User: The target is an alpha/beta hydrolase fold-3 domain-containing protein.

Target sequence: MGSSPPRLVVSDRSPPSDAASAAVRPARPYATPAPTNVALNNNLRDAASTLPEQASACKETAGVAPLPREVTAEDYWTQGYAGRIRLRVFRPEMDTDDAAAPLRRPGVLYLHGGGFVRGSIDDADAPGRYLAATLPAVVVTVGYSLAPAAPFPAAPEDVYAALCCMADHAGAWGIDRRRIAVAGHDAGGNLSAALSMIARDRGGPHLRAQVLIAPMLDPTMARVRPDHLANADNSAEVCADCYRQYLPRPTERVHPYAAPVESRRLQGLPPALLLTAPQDLLRTEAERYAACLIEAGVVTQVVRVNEACHDSIAMSAVAQDEMTCFLRWHLGMTRQAAVPRKRRPRADRKDRTSIDPTGETPG

Starting minibinder: MTIEEKLRAAIALVEAMPDDAIVRVEFSLDEPTGEEGASVRPATDDDRGPSDTIVGPHMTNVYPLSKAEALAKLRFVAGL

Model: All structures and binding effects described here are computed predictions, not laboratory measurements.

User: Would changing the binder's glutamate 31 to tyrosine, glutamate 36 to methionine and tyrosine 63 to glutamate likely compromise its hold?

Model: Yes, the predicted hold weakens, so the starting design remains the baseline. The binder sits differently. Loop position 31 trades the target's Pro153 and a salt bridge to Arg249 for packing against His255. Met36 still touches target Thr251 but loses glutamate's hydrogen bonds to it, and position 63 leaves target Glu262 for Arg223 and Arg288. No single change can be blamed.

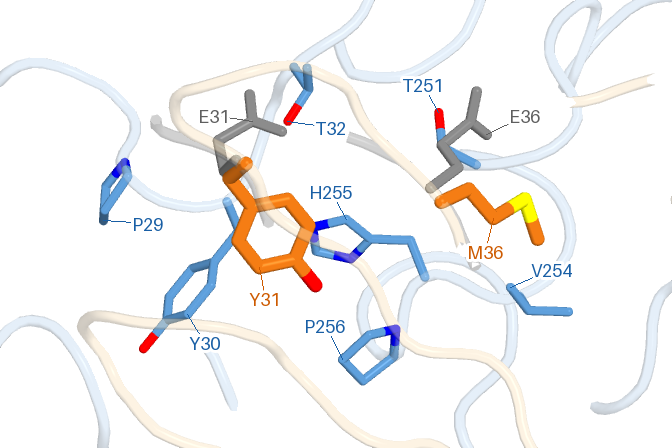
Glutamate 36 to methionine and glutamate 31 to tyrosine, with the old binder overlaid on the new pose, old side chains gray, new ones orange and target residues, including Thr251 and His255, blue. Only one of the repeated predictions is pictured each time, with dashes for its possible hydrogen bonds; only those that persist from model to model count as bonds in the text.

User: Tell me what leucine 7 to aspartate, glutamate 36 to tyrosine and glycine 37 to threonine do to predicted affinity.

Model: They lower it sharply in the prediction. In the baseline, Leu7 and Gly37 graze the target's Pro250 and Thr251 respectively, while the binder's Glu36 hydrogen-bonds to that threonine. The mutant cannot be placed reliably, so its contacts are unknown.

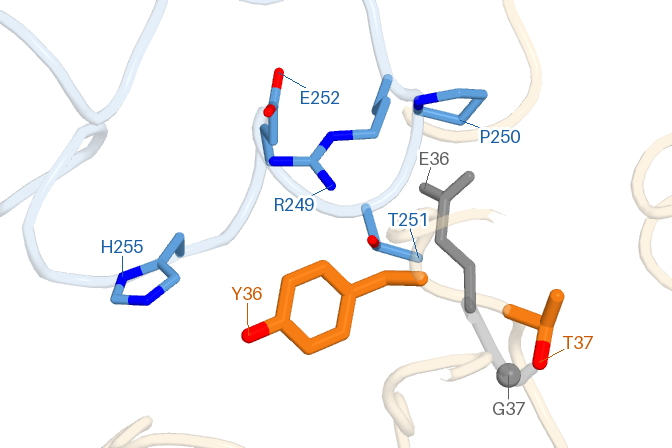
Glutamate 36 to tyrosine and glycine 37 to threonine, overlaid on the earlier pose near target Arg249, Pro250 and Thr251.

User: Would leucine 13 to arginine make the binder better?

Model: Probably, yes: predicted binding improves, and this mutant becomes the baseline. Neither residue at this first-helix position keeps contact with the target, so the contacts do not explain the gain.

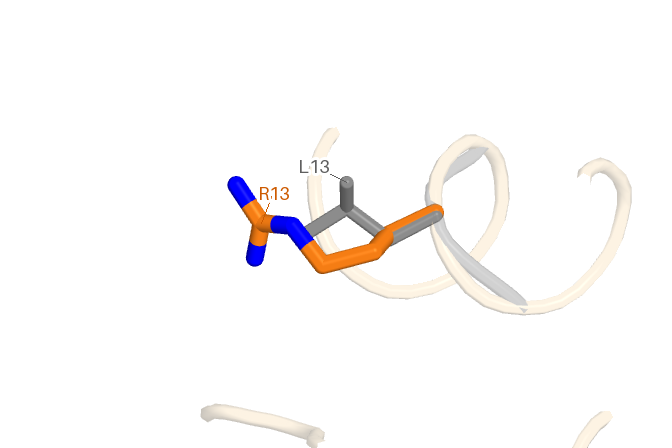
Leucine 13 to arginine, with the old binder overlaid on the new pose and no target residue close enough to draw.

User: True or false: methionine 59 to asparagine would boost predicted affinity.

Model: False; computed affinity falls steeply. Met59, on the binder's fourth strand, rests against target His255, which the shorter, polar asparagine hardly reaches. The binder shifts, gaining some contacts but losing its packing on the target's Pro250 and Pro153. Methionine's long, nonpolar side chain probably helps seat it.

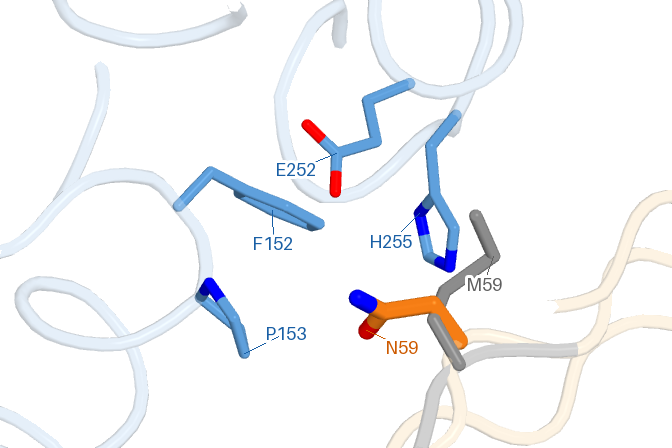
Methionine 59 to asparagine near target Glu252 and His255, with the old binder overlaid on the new pose.

User: Would glutamate 36 to leucine likely compromise the hold?

Model: Yes, the predicted hold is far weaker, with no dependable pose. Glu36, on the binder's second strand, lies against the target's Arg249 and hydrogen-bonds to the side chain and backbone of its Thr251. Leucine's side chain can make neither bond, which plausibly explains the loss.

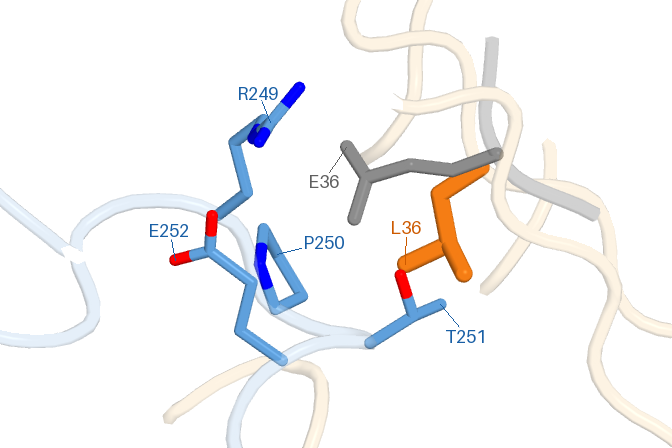
Glutamate 36 to leucine, overlaid on the earlier pose near target Arg249 and Thr251.

User: Tell me what serine 28 to isoleucine, glutamate 31 to lysine and phenylalanine 76 to tyrosine do.

Model: They greatly lower predicted affinity. Position 28 only brushes target Thr251 either way. Lys31 still touches target Pro153, but its reversed charge forfeits the salt bridge to Arg249. Tyr76 keeps phenylalanine's packing on the target's Pro219, Thr220 and Arg253 and adds hydrogen bonds to the backbone of the first two. Extra bonds evidently guarantee nothing, though no one change is isolated.

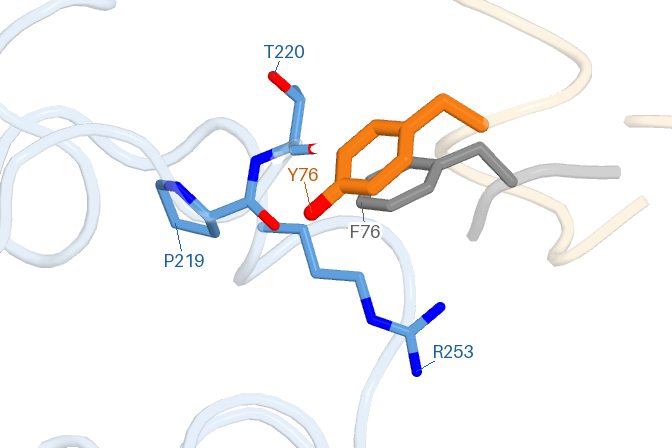
Phenylalanine 76 to tyrosine beside target Pro219, Thr220 and Arg253.

User: Would glutamate 36 to aspartate, aspartate 52 to tryptophan and methionine 59 to isoleucine make the binder better?

Model: Probably not; it looks far worse in the prediction, and its placement is uncertain. Asp52, on the binder's third strand, forms a salt bridge with target Arg265 and hydrogen-bonds to the backbone of target Arg264. Bulky, neutral tryptophan cannot keep that charge pairing, but the other changes also alter contacting residues and may share the blame.

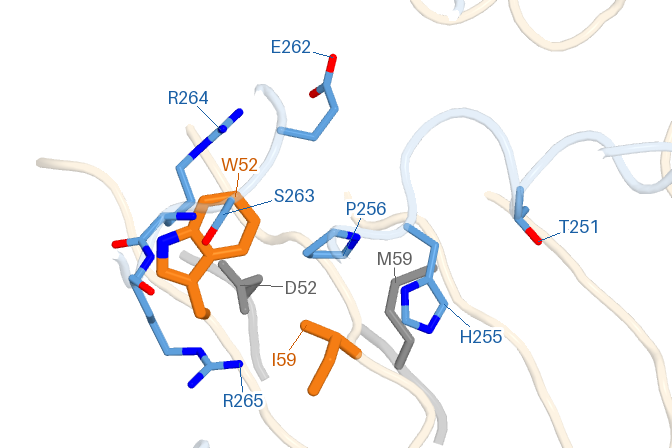
Aspartate 52 to tryptophan and methionine 59 to isoleucine, overlaid on the earlier pose near target His255, Arg264 and Arg265.

User: True or false: glutamate 31 to aspartate, proline 57 to glycine and phenylalanine 76 to arginine would boost predicted affinity.

Model: False; modelled affinity drops heavily, and no reliable pose emerges. The binder's second helix loses a ring that packs against target Arg253 and gains a charge that may repel it. Asp31 has less reach toward target Arg249, and Gly57 may loosen a loop, though Pro57 has no lasting target contact. These effects cannot be separated.

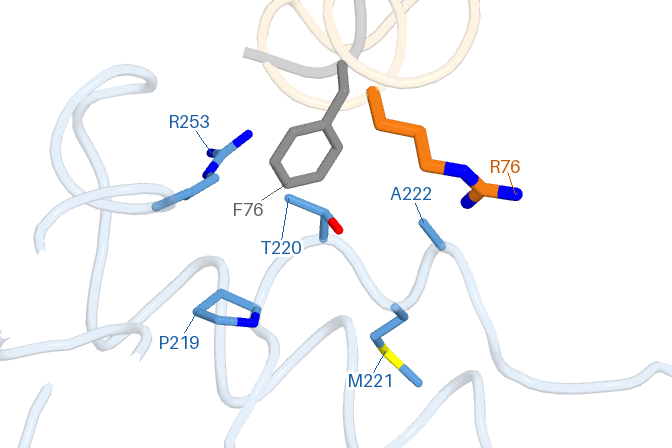
Phenylalanine 76 to arginine near target Pro219, Thr220 and Arg253.

User: Would phenylalanine 27 to leucine likely compromise the hold?

Model: Unlikely; the predicted hold stays about the same, and the baseline keeps Phe27. This first-strand residue touches the target's Thr251 and Val254. Leucine retains only the valine contact, but the binder's Met59 picks up the threonine, perhaps compensating.

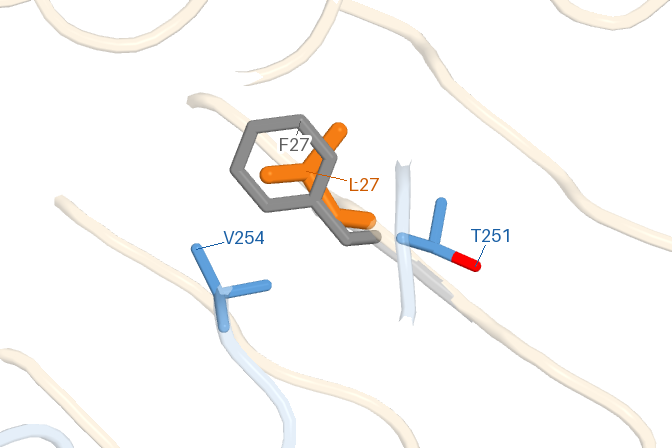
Phenylalanine 27 to leucine beside target Thr251 and Val254.

User: Tell me what glutamate 36 to aspartate does alone.

Model: It lowers predicted affinity. Asp36 keeps the hydrogen bonds to target Thr251 and replaces packing on target Arg249 with a salt bridge, while the binder's Glu31 loses its own bridge to that arginine. The shorter acid seems to fit less well, although it costs less than leucine does.

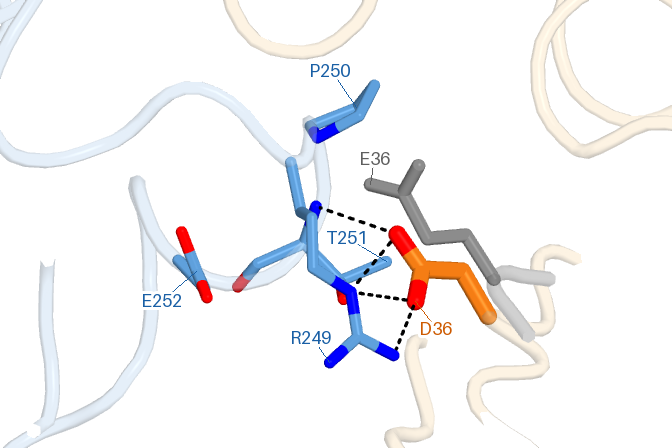
Glutamate 36 to aspartate beside target Arg249 and Thr251.

User: Would leucine 7 to methionine, glutamate 36 to aspartate and phenylalanine 76 to tryptophan make the binder better?

Model: Probably not; predicted binding is much worse. Met7 only skims target Pro250, where the baseline's leucine packs. Asp36 still bonds to the side chain of target Thr251 but not its backbone. The larger Trp76 keeps the target's Thr220 but exchanges Pro219 and Arg253 for Ala222. The loss exceeds that from Asp36 alone, suggesting that one or both other changes add harm.

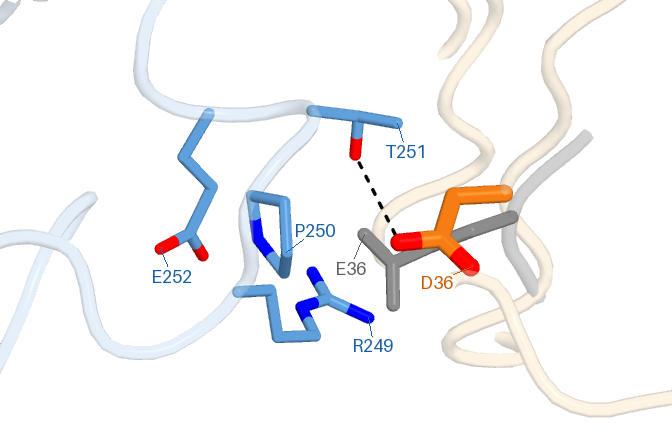
Glutamate 36 to aspartate in this mutant, near target Arg249, Pro250 and Thr251.

User: True or false: lysine 6 to glutamate, glutamate 31 to tyrosine and proline 64 to leucine would boost predicted affinity.

Model: True, computed affinity goes up, and all three changes enter the baseline. Glu31 pairs with target Arg249 but also sits near the like-charged target Glu252. Tyr31 instead packs against the target's Phe152, Pro153, Glu157 and His255 and hydrogen-bonds to its Glu157 and Arg202. The binder's Ser51 and Asn61 also gain hydrogen bonds to target Arg264.

Positions 6 and 64 have no persistent target contact before or after, so tyrosine is the likeliest contributor, though it is not isolated. It also appears in the first mutant, where the loss of Glu36 and Tyr63 and the different pose may have denied it this site.

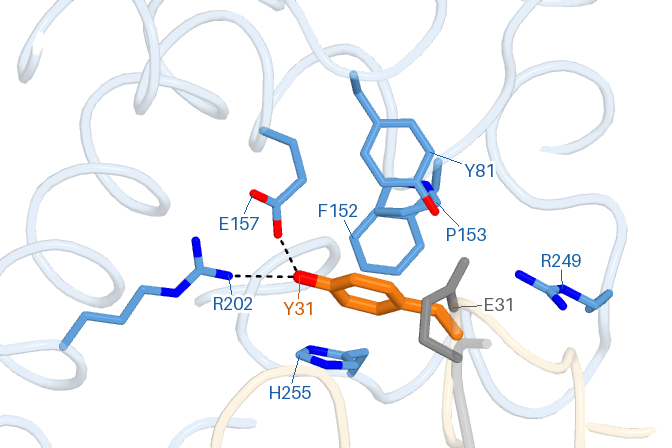
Glutamate 31 to tyrosine among target Phe152, Pro153, Glu157, Arg202 and His255.

User: Would glutamate 4 to valine, phenylalanine 27 to methionine and leucine 29 to glutamate likely compromise the hold?

Model: Yes, the hold is predicted to weaken. Val4 loses a faint contact with target Pro250, and Met27 leaves the target's Thr251 and scarcely reaches Val254. Leu29 packs against target Glu252, whereas Glu29 puts a like charge beside it while bridging to target Arg249. Lost packing and repulsion may together outweigh that bridge.

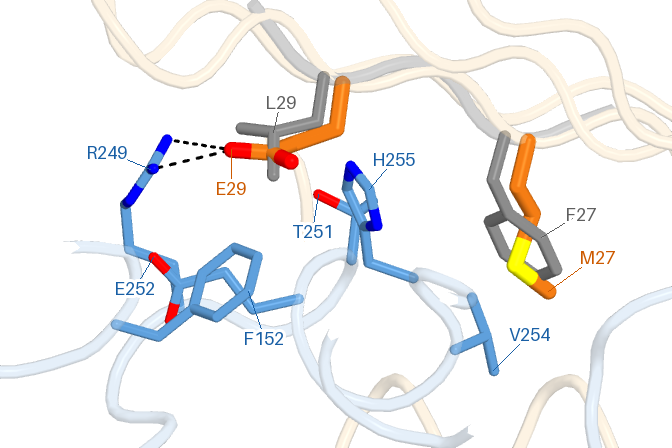
Leucine 29 to glutamate and phenylalanine 27 to methionine near target Arg249, Glu252 and Val254.

User: Tell me what glycine 49 to proline does.

Model: It leaves predicted affinity about level, so the baseline stands. Neither residue at this loop position steadily touches the target.

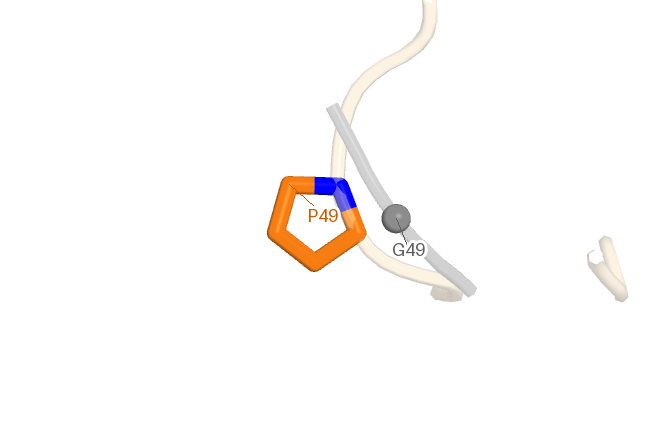
Glycine 49 to proline, with the old binder overlaid on the new pose and no target residue close enough to draw.

User: Which design is best overall?

Model: The one carrying lysine 6 to glutamate, leucine 13 to arginine, glutamate 31 to tyrosine and proline 64 to leucine. It is predicted to bind far better than the start, with a confidently modelled interface.

Its sequence: MTIEEELRAAIARVEAMPDDAIVRVEFSLDYPTGEEGASVRPATDDDRGPSDTIVGPHMTNVYLLSKAEALAKLRFVAGL

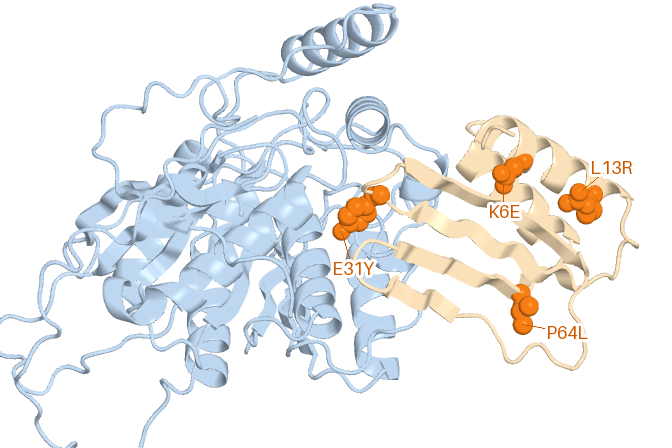
The final complex, with the target pale blue, the binder pale orange and side chains that differ from the start as orange spheres.

User: What does this target want from a binder?

Model: The predictions most clearly favor glutamate at binder position 36, hydrogen-bonding to target Thr251, and methionine at 59, against target His255. Combined changes suggest tyrosine at 31, with a ring for packing and a hydroxyl for the target's Glu157 and Arg202, aspartate at 52 for target Arg265, and phenylalanine at 76 for the target's Pro219, Thr220 and Arg253. Nonpolar side chains at 7, 27 and 29 add packing, with leucine tolerated at 27.

The predictions disfavor shortening Glu36 or making it nonpolar, and putting a short, polar residue at 59. Less certainly, they argue against tryptophan at 52, replacing Phe76, and placing an acid beside target Glu252.